# Fitting a helical minibinder to a sugar transporter ATPase

How can a pair of helices grip a surface where greasy side chains, charged groups and exposed backbone lie side by side? The nonpolar patches need covering, while any polar group buried along with them needs a partner. That was the problem posed by the strands and loops of our target, the ATPase subunit of an ABC-type sugar transport system from Rhizobium mongolense.

The target sequence was: MNLFEGRVGEGQFHLDQGVMLPLPPCETPADVHTYGVRPEHLTISETGIPATVLVVEPTGAETHVVMLIGSQTAAMVLHDRVTLRLGEAIKVVPDLSKTHLFSSKGMRLN

The 70-residue binder began as: DDEAAEYYRLFLRQFREEVRIAARAGNRELLRQILARFNRRFRALRDDSRAFRRFRRRFLRAYRRAARRA

Predicted structure:
């Protein structure tokens, strides 16, 4: 599971470098410091969170990607055969029904 | 507190996965970035629970192993 460090503000989760992650519209706990999303719950899209490809690892039926989002590394697993190049700029979107929120002390909030 | 044990398990799993991918790619600079980021996060955690002590031991062992490859 990817674990992003940041703060909630204006209905979004703010990372460094001005990068923002979408939050579910129903809940905004005040003490959110960690945003979790599994690699398999991220997809490539025409719009979304900017990411830079750092590693591409094909594993047969899956493609494992390590990418940079702001200053933070993250993993994504794609079930389709996708051609990605090192250093490529892509956009990714999380499945909002699959987000995991934790407090500054690591306590689950959702 | 033992309630944070889920977070510690997820933290350690993510650390090991990112280290594995960077190491298999032979990307030592990425490995150093991963080490620095996870160590910074680890040091920001302040807990004296049994769950945290178990987590700290496991993380430090995994961290030292990964650091030898950077």
């Amino acid at each position: 599971m990817n674990l992003f460090e940041g703060r909630v503000g204006e209905g979004q989760f703010h990372l460094d470098q001005g990068v923002m992650l979408p939050l579910p519209p129903c809940e905004t706990p005040a003490d959110v410091h960690t945003y979790g999303v599994r690699p398999e719950h991220l997809t490539i899209s025409e719009t979304g969170i900017p990411a830079t490809v750092l590693v591409v690892e094909p594993t047969g039926a899956e493609t494992h990607v390590v990418m940079l989002i702001g200053s933070q590394t993250a993993a994504m697993v794609l079930h389709d055969r996708v051609t990605l190049r090192l250093g490529e700029a892509i956009k990714v979107v999380p499945d909002l029904s699959k987000t995991h929120l934790f407090s500054s002390k690591g306590m689950r909030l959702n | 507190d033992d309630e944070a044990a889920e977070y510690y398990r997820l933290f350690l799993r993510q650390f090991r996965e990112e280290v594995r991918i960077a190491a298999r790619a032979g990307n030592r600079e990425l490995l150093r970035q991963i080490l620095a980021r996870f160590n910074r996060r680890f040091r920001a955690l302040r807990d004296d629970s049994r769950a945290f002590r178990r987590f700290r031991r496991r993380f430090l062992r995994a961290y030292r192993r990964a650091a030898r490859r950077a």

Every structure here was predicted, and every verdict on binding was computed from those models rather than measured. In each round, a script made one replacement in the parent sequence, meaning the best design up to that point.

## Round 1: Tyr7Met

We began in the binder's first helix with Tyr7Met. The tyrosine lay against the target's Leu3, Thr34, Phe102 and Gly106.

Predicted affinity fell. Methionine missed Leu3 while reaching the other partners, and the binder's Arg20 and Arg41 lost their salt bridges. A thin, flexible chain probably covered this patch less well than a broad ring.

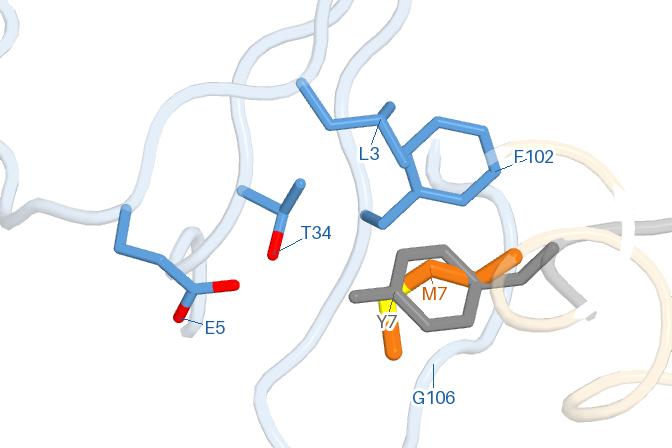
Tyr7Met, with the old side chain gray, the new one orange, and target residues Leu3, Glu5, Thr34, Phe102 and Gly106 blue. Here and below, any dashes link polar atoms that lie close in one sampled model; a bond that most other predictions lack is treated as absent in the text.

## Round 2: Leu30Met

In the second helix, Leu30Met changed a residue that rested on the target's Leu54.

This was predicted to be very damaging. The binder could not be placed reliably, so there were no new contacts to interpret. Since both residues are hydrophobic, leucine's compact, branched shape may have mattered.

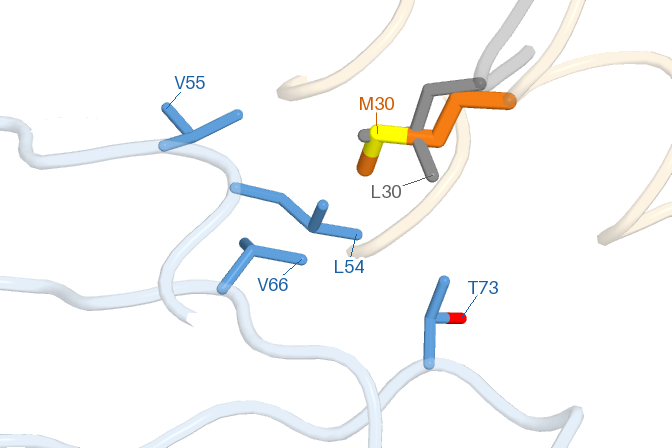
Leu30Met beside the target's Leu54, Val55, Val66 and Thr73.

## Round 3: Phe11Trp

Phe11Trp enlarged a binder ring that sat against the target's Leu3.

The variant underperformed in silico. Tryptophan still met Leu3, but the binder's Gln14 traded a hydrogen bond to target Asn2 for one to the Leu3 backbone, and binder Arg37 stopped packing against target Thr73. The extra bulk may have unsettled its neighbours.

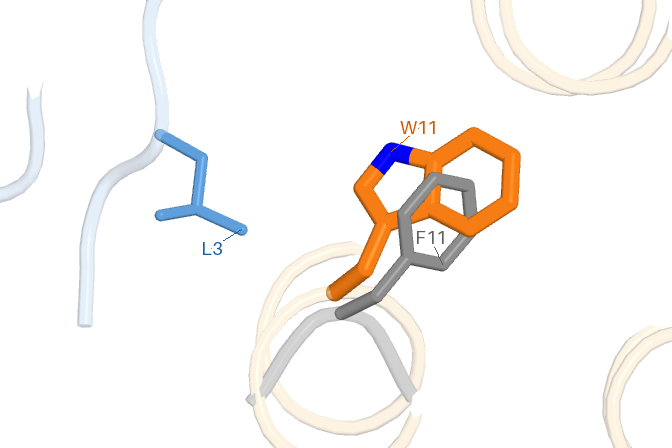
Phe11Trp and the target's Leu3.

## Round 4: Arg41Lys

Arg41Lys exchanged one positive side chain for another. The arginine lay against the target's Glu5, formed a salt bridge with it, and hydrogen-bonded to Gln72 and the Leu3 backbone.

The replacement was predicted to impair binding. No trustworthy arrangement of the complex emerged, so we could only infer that charge alone was insufficient, perhaps because lysine cannot spread hydrogen bonds as widely as arginine.

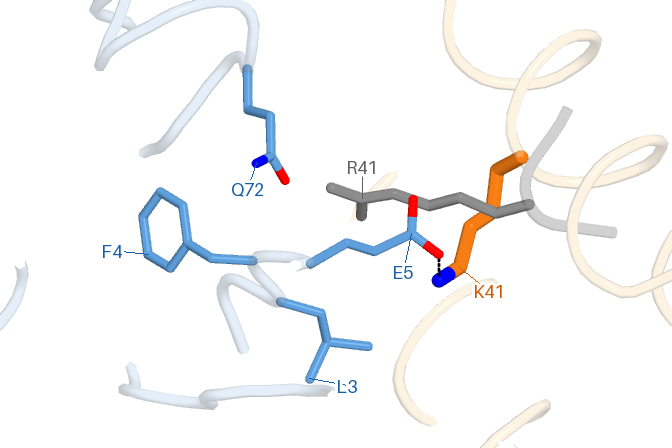
Arg41Lys near the target's Leu3, Phe4, Glu5 and Gln72.

## Round 5: Ile21Leu

Ile21Leu moved a methyl branch in a first-helix residue that touched the target's Val55 and Val66.

Predicted affinity rose sharply, and this design became the parent sequence. Leucine kept Val66 and met Glu57 in place of Val55. Elsewhere, binder Ile34 reached target Thr73, while Arg37 gave up some contact with that threonine and bonded to the target's Leu3 backbone. Binder Arg41 found the backbone of target Ser104. Leucine branches farther from the main chain and suits helices better, which may have let both helices settle more snugly.

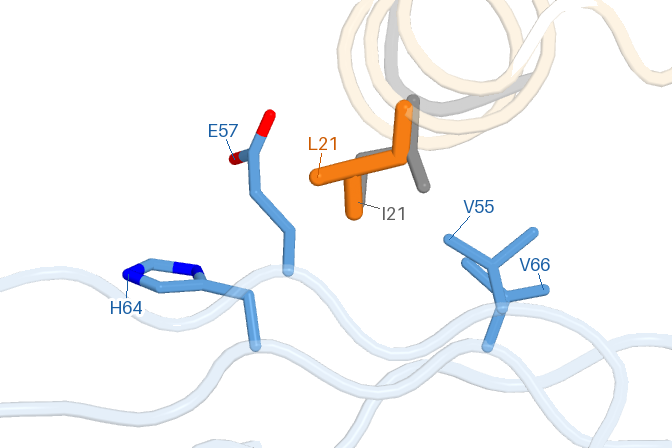
Ile21Leu among the target's Val55, Glu57, His64 and Val66.

## Round 6: Arg37Glu

With Leu21 carried forward, Arg37Glu reversed a charge on the second helix. The arginine hydrogen-bonded to the target backbone at Leu3 and Thr73, and both touched and bonded to Gln72.

The reversal was predicted to be harmful. Glutamate only grazed Gln72, and although binder Arg41 took over bonds to Leu3 and Gln72, it lost its salt bridge with target Glu5. A likely cause was that a carboxylate cannot donate hydrogen bonds to backbone carbonyls.

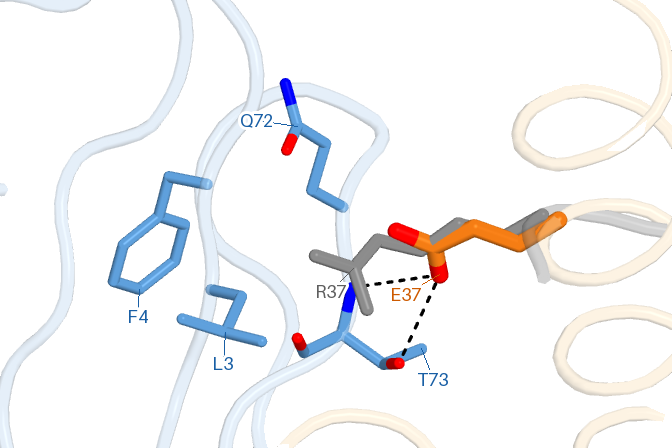
Arg37Glu with the target's Leu3, Phe4, Gln72 and Thr73.

## Round 7: Tyr7Met

Tyr7Met returned, now in the Leu21 background, where the tyrosine still covered the target's Leu3, Thr34, Phe102 and Gly106.

It underperformed the parent sequence in silico. Methionine again failed to reach Leu3, and binder Arg41 lost its bond to target Ser104. Seeing the same local gap in both backgrounds strengthened the case that the ring's breadth mattered.

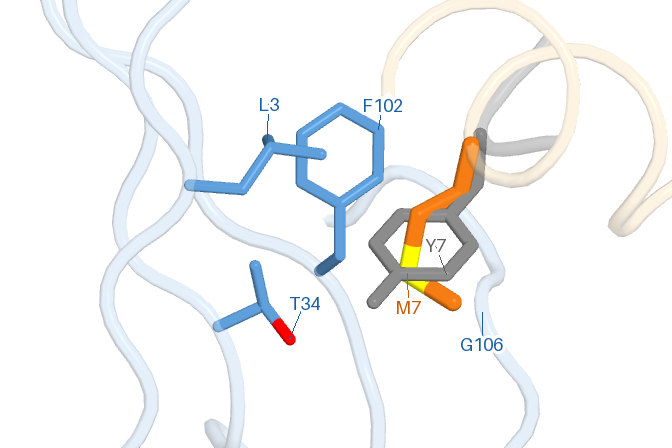
Tyr7Met against the target's Leu3, Thr34, Phe102 and Gly106.

## Round 8: Leu45Ala

Leu45Ala trimmed a binder loop residue that only brushed the target's Ser104.

Predicted affinity fell steeply. Alanine made no lasting contact with the target. New hydrogen bonds appeared elsewhere, but the binder's Ala4, Glu6 and Tyr7 parted from the target's Gly106, Arg108 and Leu3, respectively. Leucine's own faint contact hardly explained such a loss; it may instead have braced the binder's fold.

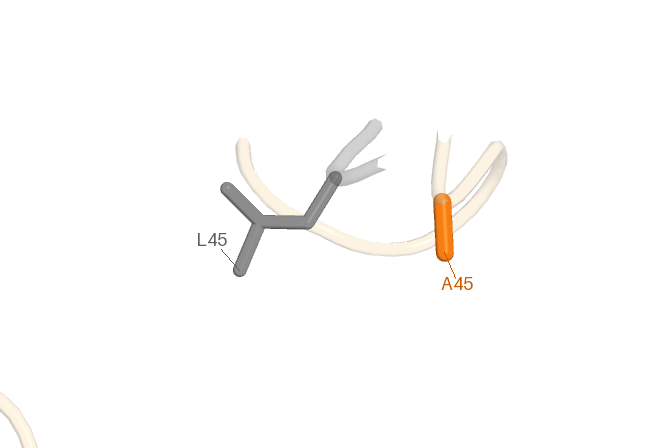
Leu45Ala, with the old binder laid onto the new pose and no target residue near enough to draw.

## Round 9: Arg41Ile

Arg41Ile put a branched hydrocarbon where arginine paired with the target's Glu5 and bonded to the Ser104 backbone.

This was predicted to impair binding severely, and the modelled complex was too uncertain to read. Isoleucine can form neither a salt bridge nor a side-chain hydrogen bond, so it presumably had little to offer this polar patch.

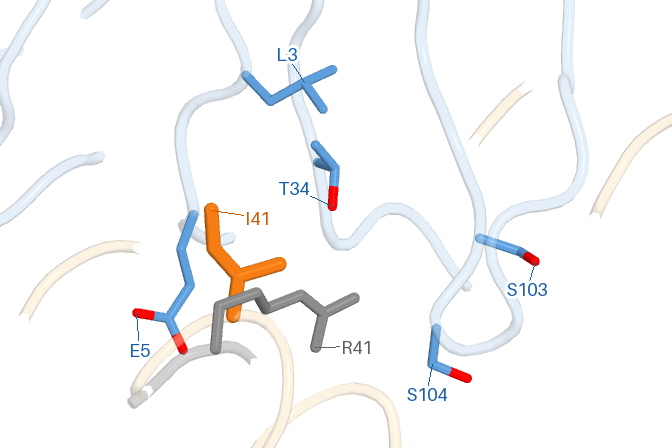
Arg41Ile near the target's Leu3, Glu5, Thr34, Ser103 and Ser104.

## Round 10: Leu21Asn

Leu21Asn placed an amide of similar size where leucine leaned on the target's Glu57 and Val66.

The variant underperformed badly in silico. Asparagine kept Val66 and touched and hydrogen-bonded to Thr73, but the binder shifted, losing first-helix contacts with the target's Gly106 and the Met1 backbone. Taken with the isoleucine result, this suggested that position 21 needed both leucine's shape and its nonpolar character.

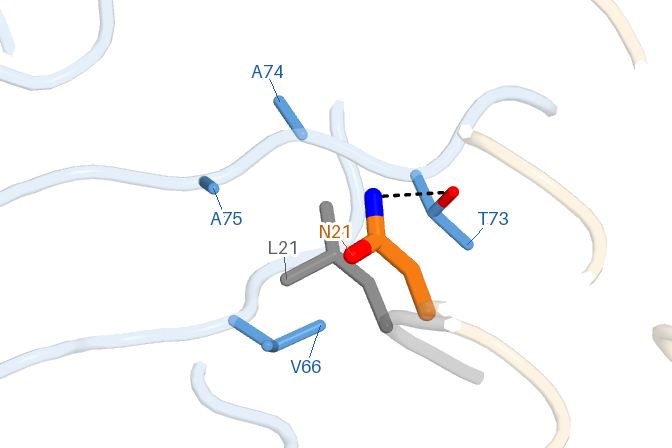
Leu21Asn, with the old binder laid onto the new pose, beside the target's Val66, Thr73, Ala74 and Ala75.

## Round 11: Arg41Asn

Arg41Asn offered a short, neutral amide in place of the arginine that spanned the target's Glu5 and Ser104.

The change was predicted to be very harmful. Asparagine scarcely reached Glu5, and the binder moved, with its Glu6 and Tyr7 losing the target's Arg108 and Leu3. Alongside lysine and isoleucine, this implied a need for arginine's combination of reach, charge and hydrogen-bond donors.

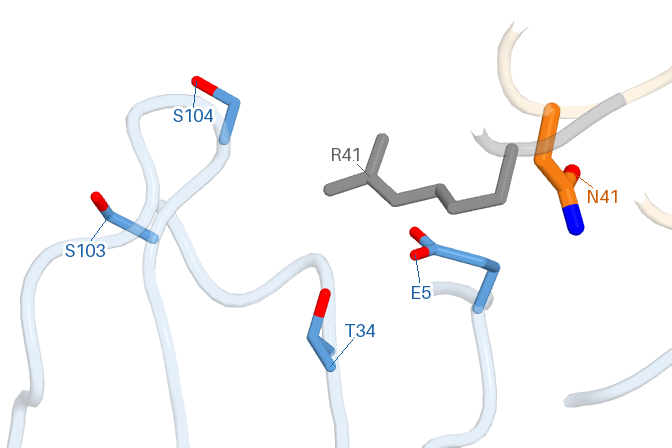
Arg41Asn with the target's Glu5, Thr34, Ser103 and Ser104.

## Round 12: Ala4Leu

Near the start of the first helix, Ala4Leu enlarged a residue that nestled against the target's Gly106.

Predicted affinity fell a long way. Leucine kept Gly106 and added Met107, so the contacts did not explain the result. Possibly the helix approached this target loop too closely to house a larger side chain comfortably.

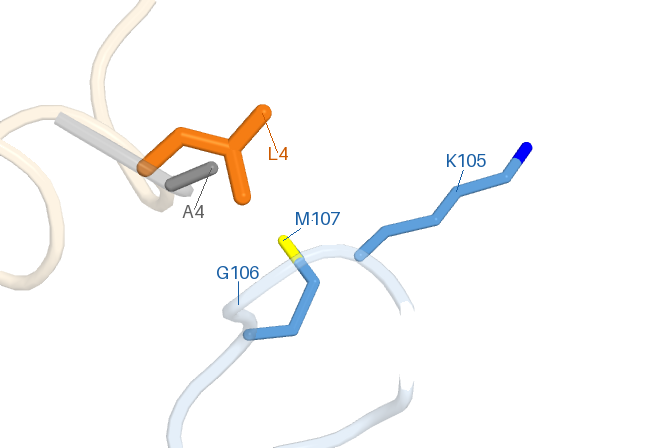
Ala4Leu beside the target's Lys105, Gly106 and Met107.

## Round 13: Leu30Phe

Leu30Phe introduced a ring where leucine now touched both Leu54 and Val66 of the target.

It was predicted to be severely damaging. As with methionine, no dependable placement of the binder was found. These hydrophobic substitutes together pointed to a strict shape requirement, whether against the target or between the binder's own helices.

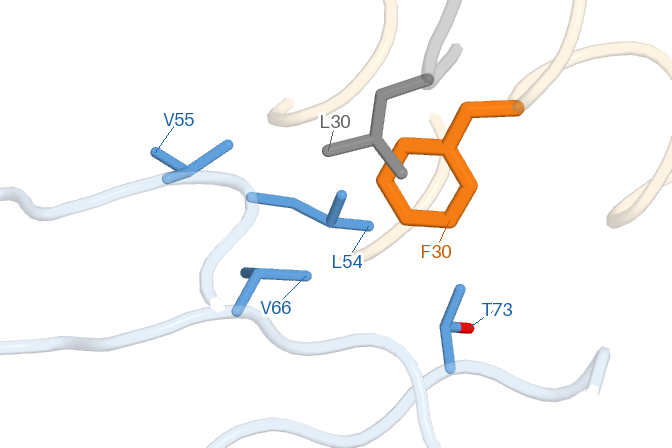
Leu30Phe among the target's Leu54, Val55, Val66 and Thr73.

## Round 14: Glu17Phe

Glu17Phe exchanged an acid for an aromatic ring on the first helix. The glutamate had made only glancing contact with the target's His64.

This replacement was predicted to improve binding, and it joined Leu21 in the parent sequence. Phenylalanine lay across His64, Ala75 and Val77, while the binder's Glu18 and Gln33 gained contacts with the target's Ala74 and Thr73, respectively. The ring probably covered a largely nonpolar patch that glutamate had left exposed.

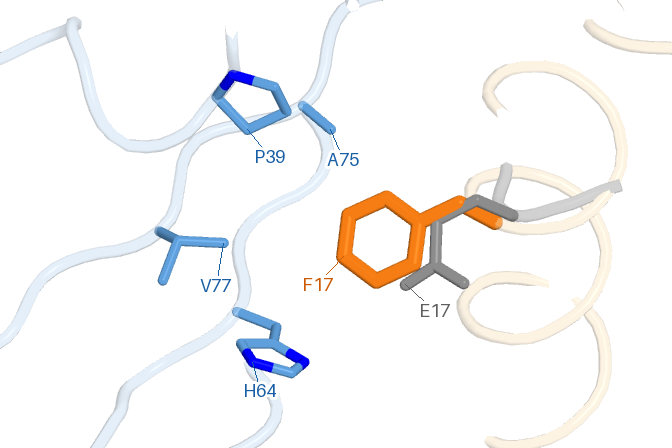
Glu17Phe with the target's Pro39, His64, Ala75 and Val77.

## Round 15: Arg37Glu

Arg37Glu came up again, with Phe17 and Leu21 both in place. The arginine still engaged the target's Gln72 and the backbone at Leu3 and Thr73.

Predicted affinity fell. This time glutamate rested on Gln72 and hydrogen-bonded to Thr73, including its backbone, but the bonds to Leu3 and Gln72 were gone. Binder Arg41 switched from target Ser104 to Leu3. In both backgrounds, Arg41 seemed to fill in for the missing donor at a cost to its own interactions.

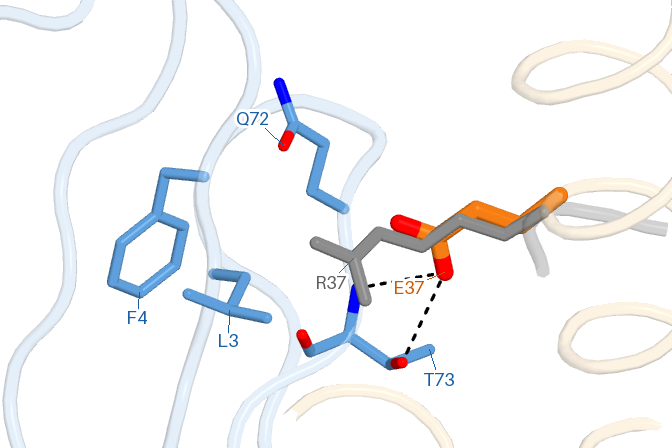
Arg37Glu beside the target's Leu3, Phe4, Gln72 and Thr73.

## Round 16: Phe42Leu

Phe42Leu reduced a second-helix side chain that had no persistent contact with the target.

The replacement was predicted to be tolerated, with essentially no change, and the parent sequence was retained. Leucine also stayed clear of the target, and presumably served about as well within the binder.

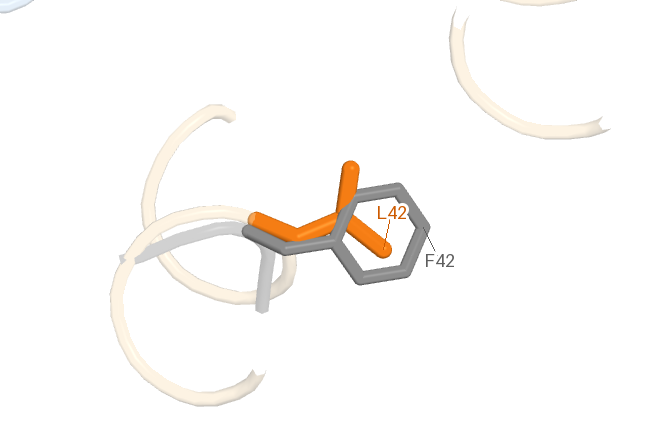
Phe42Leu, with no target residue close enough to draw.

## The resulting design: Glu17Phe/Ile21Leu

The best design overall carried Glu17Phe/Ile21Leu. It far outperformed the starting binder in silico, and its interface was modelled with confidence.

Its sequence was: DDEAAEYYRLFLRQFRFEVRLAARAGNRELLRQILARFNRRFRALRDDSRAFRRFRRRFLRAYRRAARRA

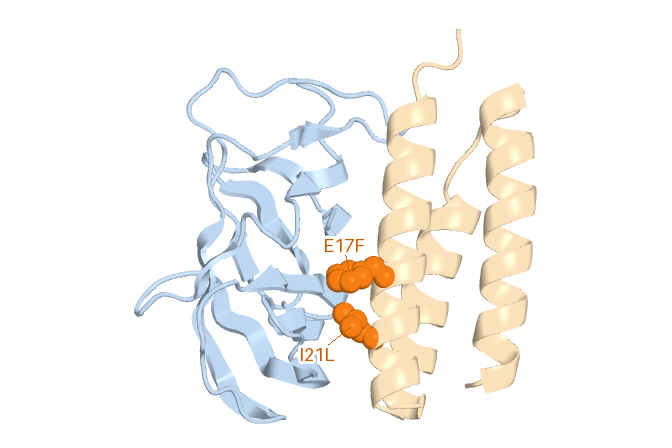
The whole final complex, with the target pale blue, the binder pale orange and the Glu17Phe/Ile21Leu side chains as orange spheres.

So what did this target want from a binder? On the first helix, the predictions favored well-fitted nonpolar surfaces: Tyr7 over the target's Leu3, Thr34, Phe102 and Gly106, Phe11 against Leu3, Phe17 across His64, Ala75 and Val77, and Leu21 against Glu57, His64 and Val66. The binder's Glu6, Gln14, Glu18 and Arg24 added polar contacts, though no replacement tested them.

On the second helix, the predictions favored leucine at position 30, against the target's Leu54 and Val66, and long, positive hydrogen-bond donors farther along: Arg37 for the target's Gln72 and the Leu3 and Thr73 backbone, and Arg41 for Glu5 and the Ser104 backbone.

They argued against extra bulk at binder positions 4 and 11, methionine at 7, isoleucine or a polar amide at 21, a reshaped side chain at 30, an acid at 37 and shorter substitutes at 41. They also warned against trimming Leu45, even though that binder residue hardly met the target at all.